# Changing a nanobody against a Wallemia transport protein particle component

The target is a transport protein particle component from Wallemia, possibly a single domain of it.

Target sequence: MSKSSLNLSRNSASNARSSTSVDNNVAVDSVLNDLLTIELIPTLRTSTEEEMKRDDRDITEESVDEELTKKLKHVGTSIGHTVAERIKQTREPLNDNLEVIKLLCKEIWTFIYGKQLDNLRTNHKGTFVLHDNSYRPLVNLSSSDESASKRMSIFLSIQLGIIQGCLSAFNLSSQVSCDVSALPGCTFQVKLVD

Starting nanobody, numbered sequentially along the chain: QVQLVESGGGLVQPGGSLRLSCVASGFRVSSSAINWFRQAPGKEREFVAGVSNLINITYYADSVKGRFTVSRDDAKNTVYLQMNSLKPEDTGVYYCKRIFLFSDNSLWGQGTQVTVSS

Computed backbone of the complex, before any changes:
Amino acid sequence: MSKSSLNLSRNSASNARSSTSVDNNVAVDSVLNDLLTIELIPTLRTSTEEEMKRDDRDITEESVDEELTKKLKHVGTSIGHTVAERIKQTREPLNDNLEVIKLLCKEIWTFIYGKQLDNLRTNHKGTFVLHDNSYRPLVNLSSSDESASKRMSIFLSIQLGIIQGCLSAFNLSSQVSCDVSALPGCTFQVKLVD
Amino acid sequence: QVQLVESGGGLVQPGGSLRLSCVASGFRVSSSAINWFRQAPGKEREFVAGVSNLINITYYADSVKGRFTVSRDDAKNTVYLQMNSLKPEDTGVYYCKRIFLFSDNSLWGQGTQVTVSS
């Protein structure tokens, strides 16, 4: 993974993804992401159950949900940290928490999704509300299907991790939550913690 | 004994409000994913709204967004569905369902009837 591939991805994403049409790379990435998330869950479950047996822990549907959710958040944290570190290396240091959040909303979001977040609000006391009118991982989900709600939860587990991971690259610890009020719209609340 | 019991249904005029309760026994709502469903006569059950404390989210079907709110009270081990601006098409039996994100197992409540008519 080189700086040149990151730079090419950033430039292409910013130019190609301002419209509603989807190019071949974006469509392939979305399908691959769905397949990895859905098709690999049984494998992750088996691996997690083996870890829990090794740690002498009870295996229940509830405890598996908890551990798999933690693993998905950790995957997101790793992605977010890596992306943020690469972008951080291509620019001057940031000295202000609001500027870090703006970088997340603009450059990091564009790198991952090909678009910026649509709105940023803050109480100026360490809480930020980020809104995406059309959150790409949810664009193809139906709001009336239980399977869609499970897939939504899986994608959002990873996304919350991505936000936390991005902020960790700037030595910011955070609590992150989300509301899905109108598919595919999504609102993320970020609270910086000491 | 693991179970879910819905209550709070009834007859209400269009534009009215109801608050449904889903009381859990044998597990904690604070570490669970719980969805609300409804079923109109002759129709399949459809998703209405849900809450998952595992990932700290709430979500809603398009047909109820802005009108319905899901919440929970951990001390009472209860999930609520606040239904405002009710319409005749909201009529049906409302069920809460405990789901597991990574399996097909689930637990249904017995349901509570909501009727919206003049």
């Amino acid at each position: 993974m080189s700086k040149s591939s990151l730079n090419l991805s950033r430039n292409s994403a910013s130019n190609a993804r301002s419209s509603t049409s989807v190019d071949n790379n974006v469509a392939v990435d979305s399908v691959l992401n769905d397949l990895l998330t859905i098709e690999l869950i049984p494998t992750l479950r088996t691996s997690t159950e083996e870890e829990m047996k090794r740690d002498d822990r009870d295996i229940t549907e509830e405890s598996v949900d908890e551990e798999l959710t933690k693993k998905l958040k950790h995957v997101g944290t790793s992605i977010g940290h890596t992306v943020a570190e690469r972008i951080k290396q291509t620019r001057e240091p940031l000295n202000d928490n609001l500027e870090v959040i703006k970088l997340l909303c603009k450059e990091i979001w564009t790198f991952i999704y090909g678009k910026q977040l649509d709105n940023l609000r803050t109480n100026h006391k360490g809480t930020f509300v980020l809104h995406d009118n059309s959150y790409r991982p949810l664009v193809n989900l139906s709001s009336s299907d239980e399977s869609a709600s499970k897939r939504m939860s899986i994608f959002l587990s990873i996304q919350l991790g991505i936000i936390q991971g991005c902020l960790s690259a700037f030595n910011l610890s955070s609590q992150v939550s989300c509301d899905v009020s109108a598919l595919p719209g999504c609102t993320f609340q970020v609270k910086l913690v000491d | 004994q693991v179970q879910l019991v819905e209550s709070g249904g009834g007859l209400v005029q269009p534009g009215g409000s109801l608050r449904l309760s889903c009381v859990a026994s044998g597990f904690r709502v604070s570490s669970s994913a719980i969805n609300w469903f409804r079923q109109a006569p002759g129709k399949e059950r459809e998703f209405v709204a849900g809450v998952s404390n595992l990932i700290n989210i709430t979500y809603y079907a398009d047909s109820v967004k802005g009108r319905f709110t899901v919440s929970r009270d951990d001390a009472k081990n209860t999930v609520y569905l606040q239904m405002n601006s009710l319409k005749p098409e909201d009529t049906g039996v409302y069920y809460c369902k405990r789901i597991f994100l990574f399996s097909d197992n689930s637990l249904w409540g017995q349901g509570t009837q909501v009727t919206v008519s003049s």

All structures and outcomes here are computed predictions, with no assay behind them.

## Mutant 1: Ser52Asn

Q: The binder's Ser52, in CDR2, has no steady contact with the target. Does Ser52Asn strengthen binding?

A: Yes, predicted binding strengthens. Asn52 forms a hydrogen bond with the target's Ser153, probably because its longer polar side chain spans a gap that serine cannot. This mutant becomes the working design.

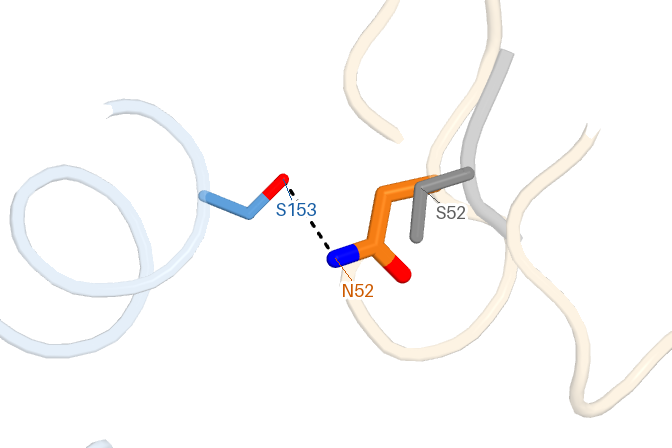
Ser52Asn near Ser153, with the old side chain in gray, the new one in orange and the target in blue. Throughout, dashed lines are the polar contacts of just the one model drawn; the description keeps to bonds found in a majority of the models.

## Mutant 2: Asn56Pro

Q: The binder's Asn56, in CDR2, only grazes the target's Ser177 and Cys178. Does Asn56Pro improve complementarity at the interface?

A: Yes, modelled binding improves. Pro56 rests against Ser177 and makes a backbone-to-backbone hydrogen bond with Cys178. The binder's Ile55 gains the target's Lys73 and Leu160, although Asn52 loses its hydrogen bond. Proline restricts the backbone and may hold CDR2 in a shape that suits this target strand. The change joins Asn52 in the working design.

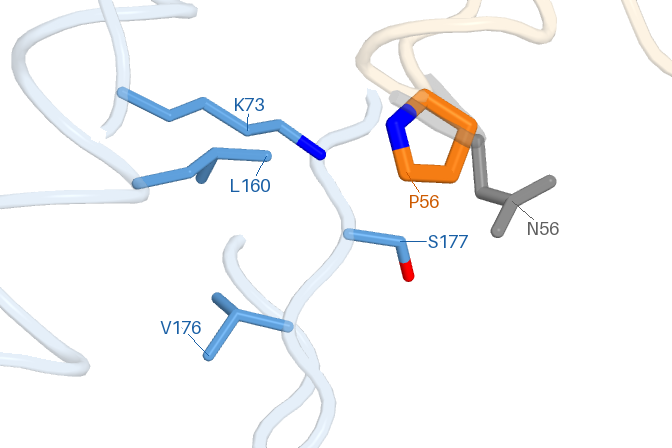
Asn56Pro with the target's Lys73, Leu160, Val176 and Ser177.

## Mutant 3: Ile99Ser

Q: The binder's Ile99, in CDR3, lies against the target's Lys150. Judge the Ile99Ser variant: does binding drop?

A: Yes, it is predicted to drop. Ser99 merely brushes the target's Glu146, and the binder's Pro56 loses its strand contacts, though Asn52 recovers its hydrogen bond. Serine is probably too small and polar to cover the hydrocarbon stem of Lys150. Ile99 stays.

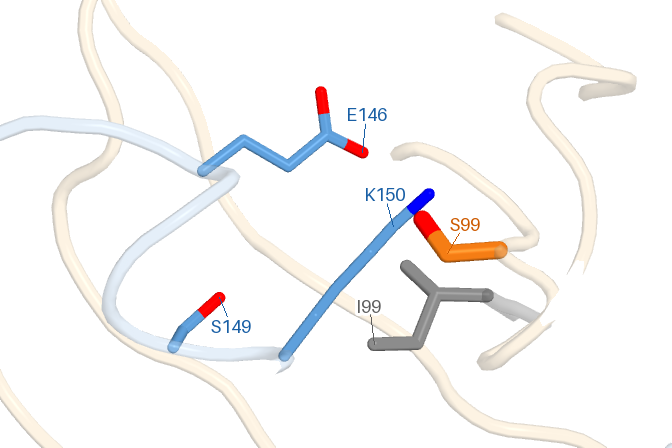
Ile99Ser with the target's Glu146, Ser149 and Lys150.

## Mutant 4: Phe102Pro

Q: The binder's Phe102, in CDR3, nestles among the target's Ile41, Asp65, Leu68 and Ile154, with backbone hydrogen bonds to Arg45 and Asp65. Does Phe102Pro strengthen binding?

A: No, predicted binding gets much weaker. The modelled placement is too uncertain to read new contacts from it. Proline removes both the aromatic ring and the backbone NH, and it constrains the loop, any of which could disrupt this largely hydrophobic anchor. Phe102 stays.

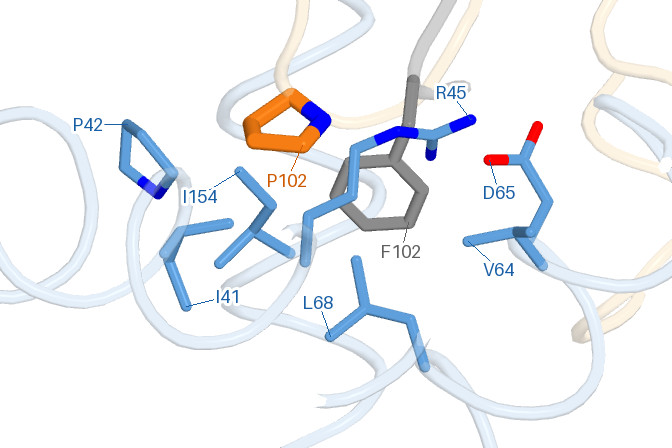
Phe102Pro with target residues including Ile41, Arg45, Asp65, Leu68 and Ile154.

## Mutant 5: Phe100Leu

Q: The binder's Phe100, in CDR3, covers the target's Glu61, Glu62 and Asp65, and its backbone hydrogen-bonds to Lys150. Does Phe100Leu improve complementarity?

A: No, computed binding worsens. Leu100 keeps the same partners, so its own contacts do not explain the result. Elsewhere, the binder's Asn35 loses a hydrogen bond to the target's Glu146, and the binder's Leu54 leaves Asp65. A flat ring may cover this helix surface better than a branched chain. Phe100 stays.

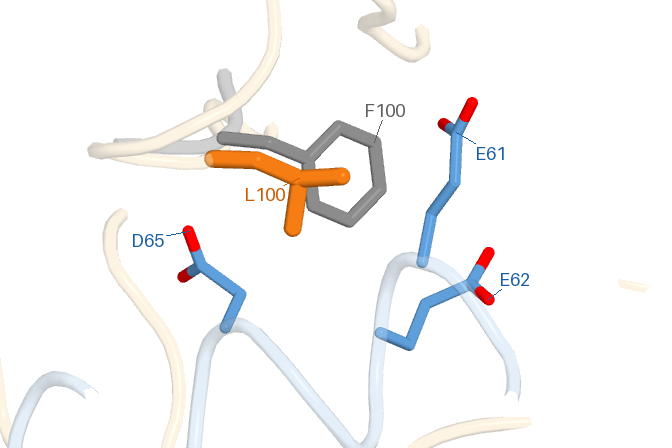
Phe100Leu with the target's Glu61, Glu62 and Asp65.

## Mutant 6: Leu101Tyr

Q: The binder's Leu101, in CDR3, touches the target's Lys150 and Ser153, with a backbone hydrogen bond to Asp65. Judge the Leu101Tyr variant: does binding drop?

A: Yes, the prediction drops sharply. Tyr101 keeps those contacts and adds the target's Ser149, but in CDR2 the binder's Ile55 loses Lys73 and Leu160, and Pro56 loses Ser177. The rigid ring may fit poorly here and displace the neighbouring loop. Leu101 stays.

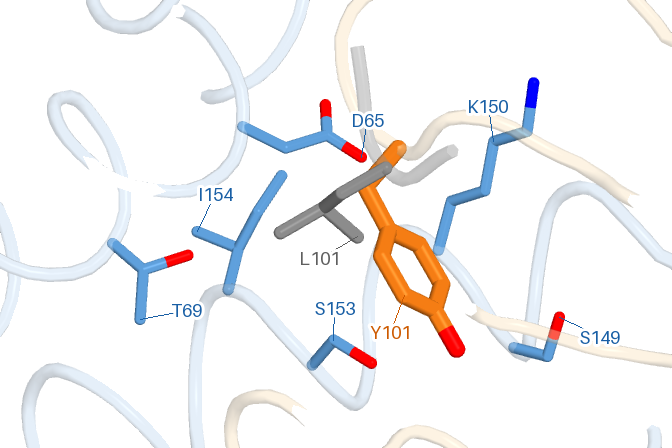
Leu101Tyr with target residues including Asp65, Ser149, Lys150 and Ser153.

## Mutant 7: Ala33Met

Q: The binder's Ala33, in CDR1, makes no lasting contact with the target. Does Ala33Met strengthen binding?

A: Yes, binding is predicted to strengthen. Met33 reaches the target's Ser149. The binder's Asn52 also regains its hydrogen bond to Ser153, and its Ile57 meets the target's Met152. The long, flexible side chain probably fills space that alanine leaves empty. The working design now carries Met33, Asn52 and Pro56.

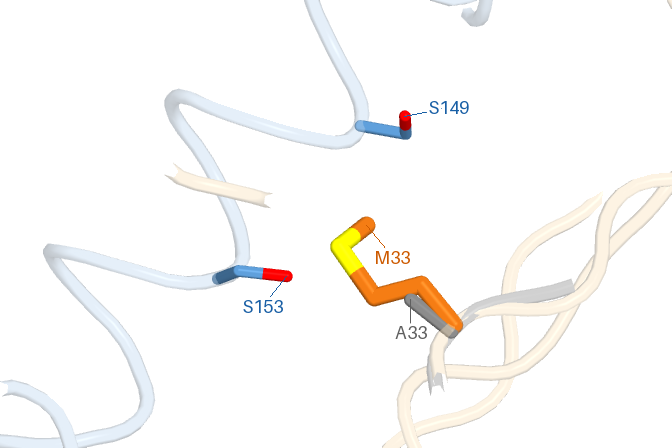
Ala33Met with the target's Ser149 and Ser153.

## Mutant 8: Phe100Leu alongside Met33

Q: The binder's Phe100 still lies across the target's Glu61, Glu62 and Asp65 and bonds to Lys150 through its backbone. With Met33 present, does Phe100Leu improve complementarity?

A: No, modelled binding worsens. Leucine again keeps the same partners, and the binder's Leu54 again leaves the target's Asp65, while other contacts come and go. The same result in both backgrounds supports a preference for the ring, though the cause remains unclear. Phe100 stays.

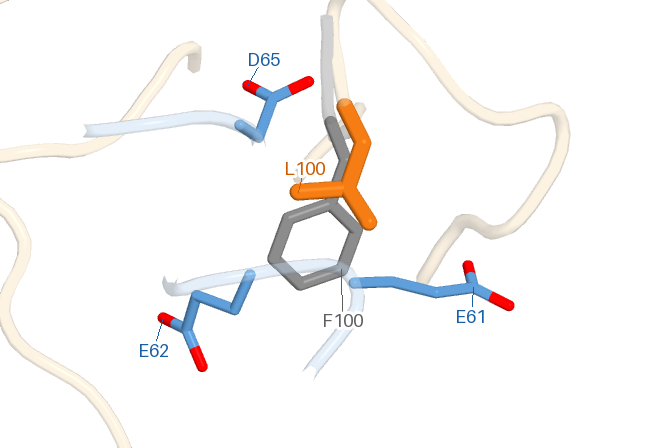
Phe100Leu in the Met33 background, with the target's Glu61, Glu62 and Asp65.

## Mutant 9: Asn105Ser

Q: The binder's Asn105, in CDR3, leans on the target's Glu61 and hydrogen-bonds to it. Judge the Asn105Ser variant: does binding drop?

A: No, predicted binding holds about steady. Ser105 keeps the hydrogen bond without the close packing, which suggests that the packing adds little. With no clear gain, the working design keeps Asn105.

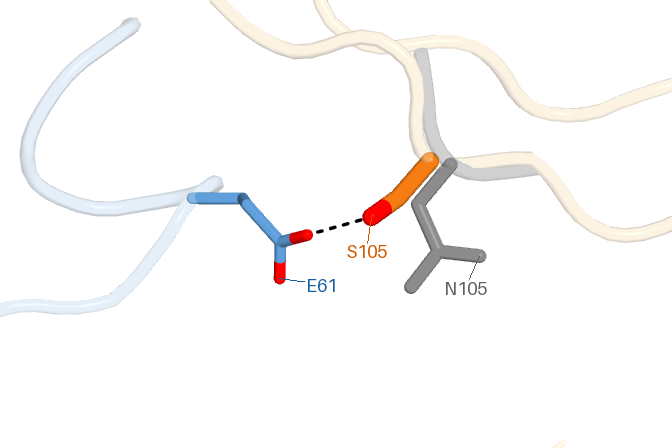
Asn105Ser with the target's Glu61.

## Mutant 10: Ser31Thr

Q: The binder's Ser31, in CDR1, makes only glancing contact with the target's Glu62 and Glu66. Does Ser31Thr strengthen binding?

A: No, computed binding stays about the same. Thr31 hydrogen-bonds to Glu62, but such a bond may do little more than replace one to water. Ser31 stays.

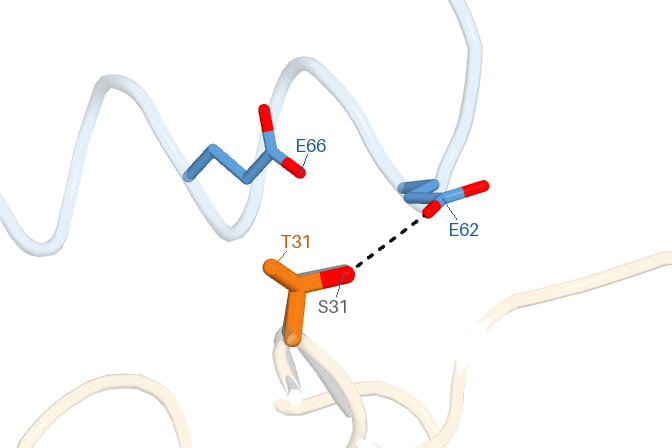
Ser31Thr with the target's Glu62 and Glu66.

## Mutant 11: Ile55Tyr

Q: The binder's Ile55, in CDR2, sits against the target's Ser153, Ser157 and Leu160, with a backbone hydrogen bond to Lys73. Does Ile55Tyr improve complementarity?

A: No, predicted binding worsens greatly. Tyr55 adds the target's Leu156 and Cys178 and hydrogen-bonds to Ser157, but the Lys73 bond disappears. The binder's Leu54 also loses Asp65 and Glu66, and its Phe37 loses Glu146. Making room for the ring seems to shift the binder away from existing partners. Ile55 stays.

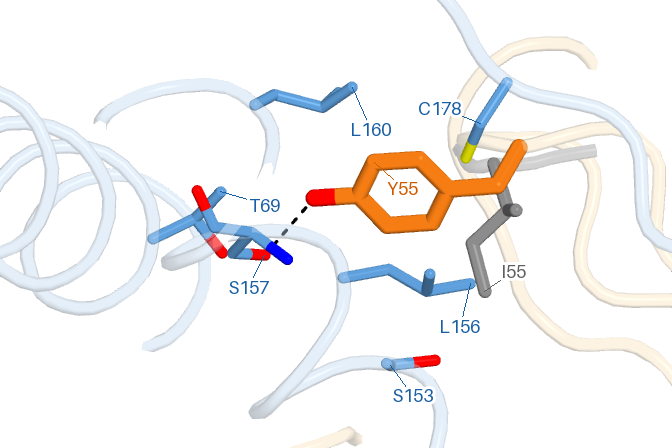
Ile55Tyr with target residues including Ser153, Leu156, Ser157, Leu160 and Cys178, with the old binder superimposed on the new pose.

## Mutant 12: Tyr59Arg

Q: The binder's Tyr59, in CDR2, rests on the target's Ser149 and Met152. Judge the Tyr59Arg variant: does binding drop?

A: Yes, modelled binding drops steeply. Arg59 hydrogen-bonds to the target's Ser149 and the backbone of Ser142 and Ser143, but gives up Met152. The binder's Ile55 loses Lys73 and Leu160 as well. The new polar bonds apparently cannot replace a ring lying against methionine. Tyr59 stays.

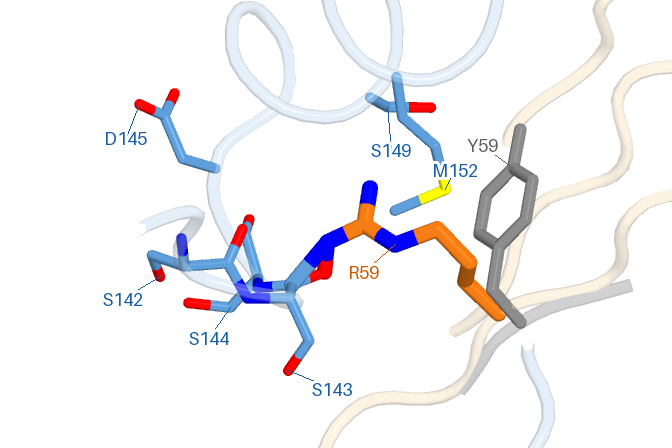
Tyr59Arg with target residues including Ser142, Ser143, Ser149 and Met152, with the old binder superimposed on the new pose.

## Mutant 13: Asn105His

Q: The binder's Asn105 both touches and hydrogen-bonds to the target's Glu61. Does Asn105His strengthen binding?

A: No, the prediction stays about the same. His105 preserves both interactions. Taken with the serine mutant, this suggests that the position accepts hydrogen-bond donors of varied size. Asn105 stays.

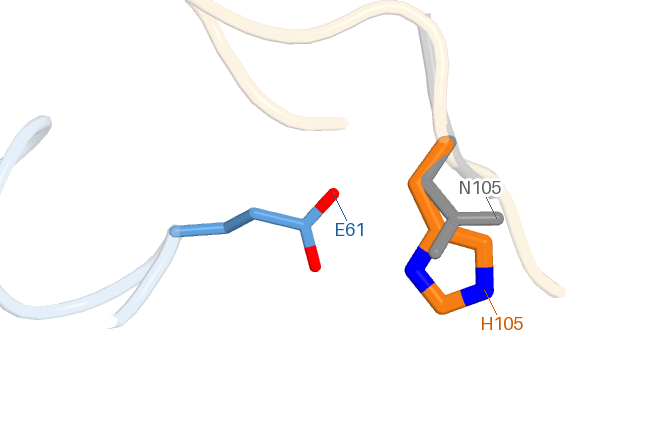
Asn105His with the target's Glu61.

## Mutant 14: Tyr59Ile

Q: The binder's Tyr59 contacts the target's Ser149 and Met152. Does Tyr59Ile improve complementarity?

A: No, predicted binding worsens, though less than with arginine. Ile59 keeps both partners and adds the target's Val180. However, the binder's Asn52 and Thr58 lose hydrogen bonds to Ser153 and Asp179, and its Ile57 loses Met152. Hydrophobic character seems to do part of tyrosine's job, while the ring's shape may also support the rest of CDR2. Tyr59 stays.

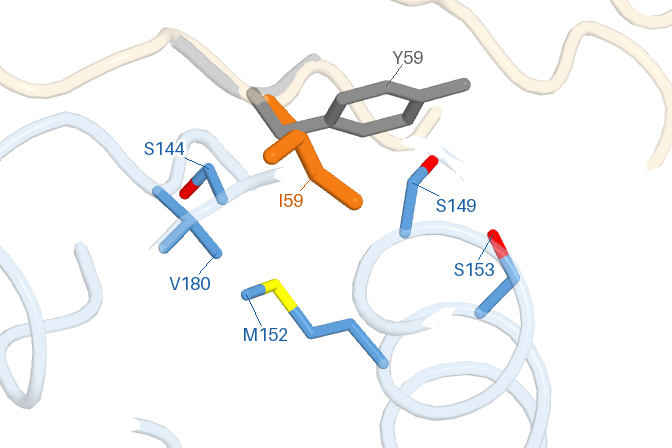
Tyr59Ile with target residues including Ser149, Met152, Ser153 and Val180.

## Mutant 15: Leu101His

Q: The binder's Leu101 now fits against the target's Lys150, Ser153 and Ile154, still bonding to Asp65 through its backbone. Judge the Leu101His variant: does binding drop?

A: Yes, computed binding falls a long way. His101 keeps these contacts and adds a hydrogen bond to the backbone of Lys150. Yet the binder's Pro56 and Thr58 both lose their backbone pairing with the target's Cys178. As with tyrosine, a polar ring here appears to unsettle CDR2. Leu101 stays.

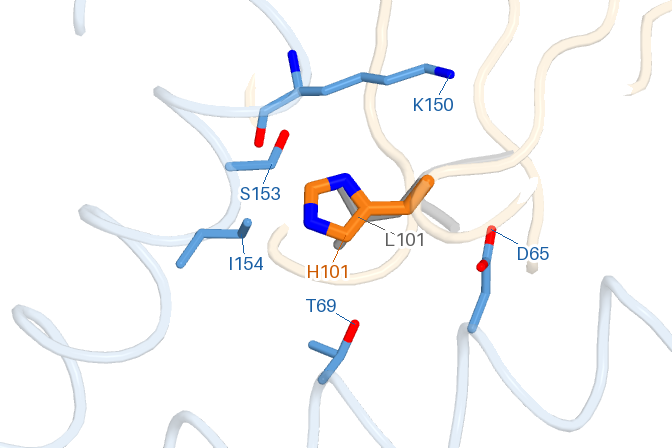
Leu101His with target residues including Asp65, Lys150, Ser153 and Ile154.

## Mutant 16: Asn52Val

Q: The binder's Asn52 hydrogen-bonds to the target's Ser153. Does Asn52Val strengthen binding?

A: No, predicted binding gets far weaker. Val52 scarcely reaches Ser153, and the binder's Ile57 loses the target's Met152. Valine's side chain cannot hydrogen-bond, and its branched shape may also sit badly in the loop. Asn52 stays.

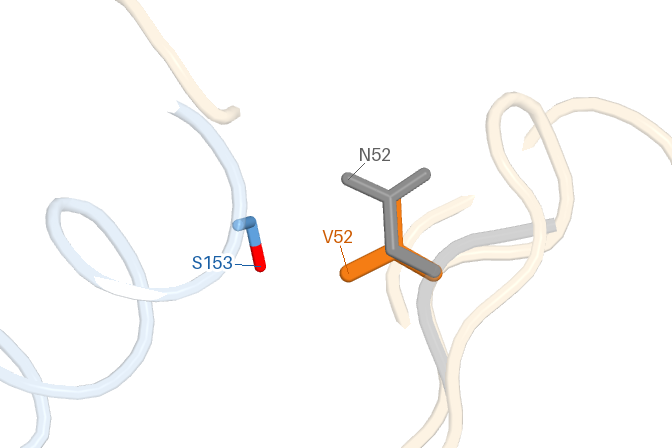
Asn52Val with the target's Ser153.

## Mutant 17: Asn52Lys

Q: The binder's Asn52 has the target's Ser153 as its hydrogen-bond partner. Does Asn52Lys improve complementarity?

A: No, modelled binding is much worse. Lys52 presses against Ser153 without bonding to it. The binder's Ile55 and Ile57 both lose that serine, and Ile55 also loses its bond to the target's Lys73. Lysine is probably too long, and its charge may be unwelcome near the target's Lys150. Asn52 stays.

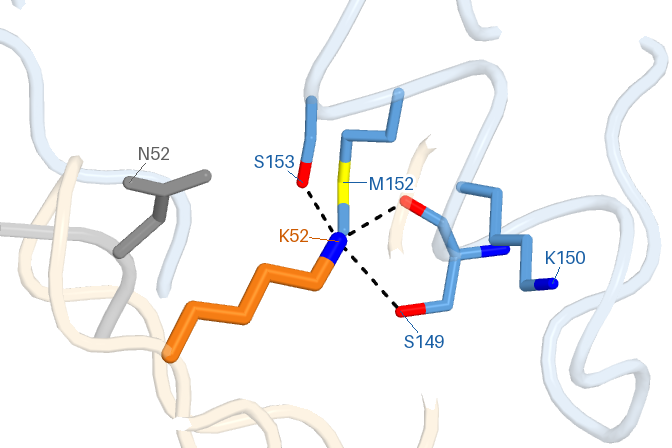
Asn52Lys with the target's Ser149, Lys150, Met152 and Ser153.

## Mutant 18: Phe102Trp

Q: The binder's Phe102 sits among the target's Ile41, Asp65, Leu68 and Ile154, with its backbone bonded to Arg45 and Asp65. Judge the Phe102Trp variant: does binding drop?

A: Yes, predicted binding drops, though less than with proline. Trp102 extends its packing to the target's Arg45 and Val64 but loses the backbone hydrogen bond to Arg45, and the binder's Leu101 leaves Ser153. The pocket seems to accept the larger ring only by shifting the loop. Phe102 stays.

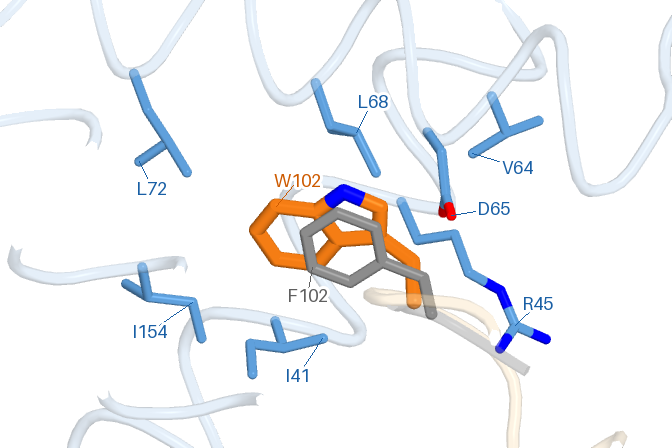
Phe102Trp with target residues including Ile41, Arg45, Val64, Asp65, Leu68 and Ile154.

## What this target wants from a binder

The best design overall is mutant 7, which combines Ala33Met, Ser52Asn and Asn56Pro. It is predicted to bind far better than the starting nanobody, and its interface is modelled with confidence.

Final sequence: QVQLVESGGGLVQPGGSLRLSCVASGFRVSSSMINWFRQAPGKEREFVAGVNNLIPITYYADSVKGRFTVSRDDAKNTVYLQMNSLKPEDTGVYYCKRIFLFSDNSLWGQGTQVTVSS

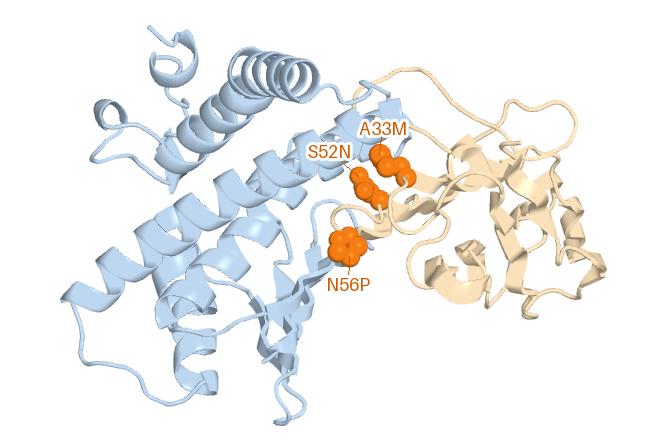
The final complex, with the target in pale blue, the binder in pale orange and the side chains that differ from the start as orange spheres.

In the binder's CDR3, the predictions favor a closely fitted hydrophobic stretch. Ile99 covers the target's Lys150, Phe100 lies over the acidic helix surface, Leu101 fits beside Ser153 and Ile154, and Phe102 fills the pocket by Ile41 and Leu68. The binder's Lys97 and Arg98 form salt bridges with the target's Glu146 and Glu62, though neither is varied here.

In CDR2, they favor a compact polar asparagine at 52 for the target's Ser153, an aliphatic isoleucine at 55, and a tyrosine ring at 59 against the target's Met152. Proline at 56 appears to help the loop pair with the target's strand around Cys178. In CDR1, methionine's reach at 33 is preferred to alanine, while position 31 accepts serine or threonine. Position 105 in CDR3 is similarly tolerant of donors to the target's Glu61.

The predictions argue against shrinking binder positions 99 and 100, placing polar rings at 55 or 101, using valine or lysine at 52, and replacing Tyr59 or Phe102 with the alternatives tried. They favor extending residues that scarcely touch the target while preserving the fit of both CDR2 and CDR3, since an extra local contact often comes with losses elsewhere.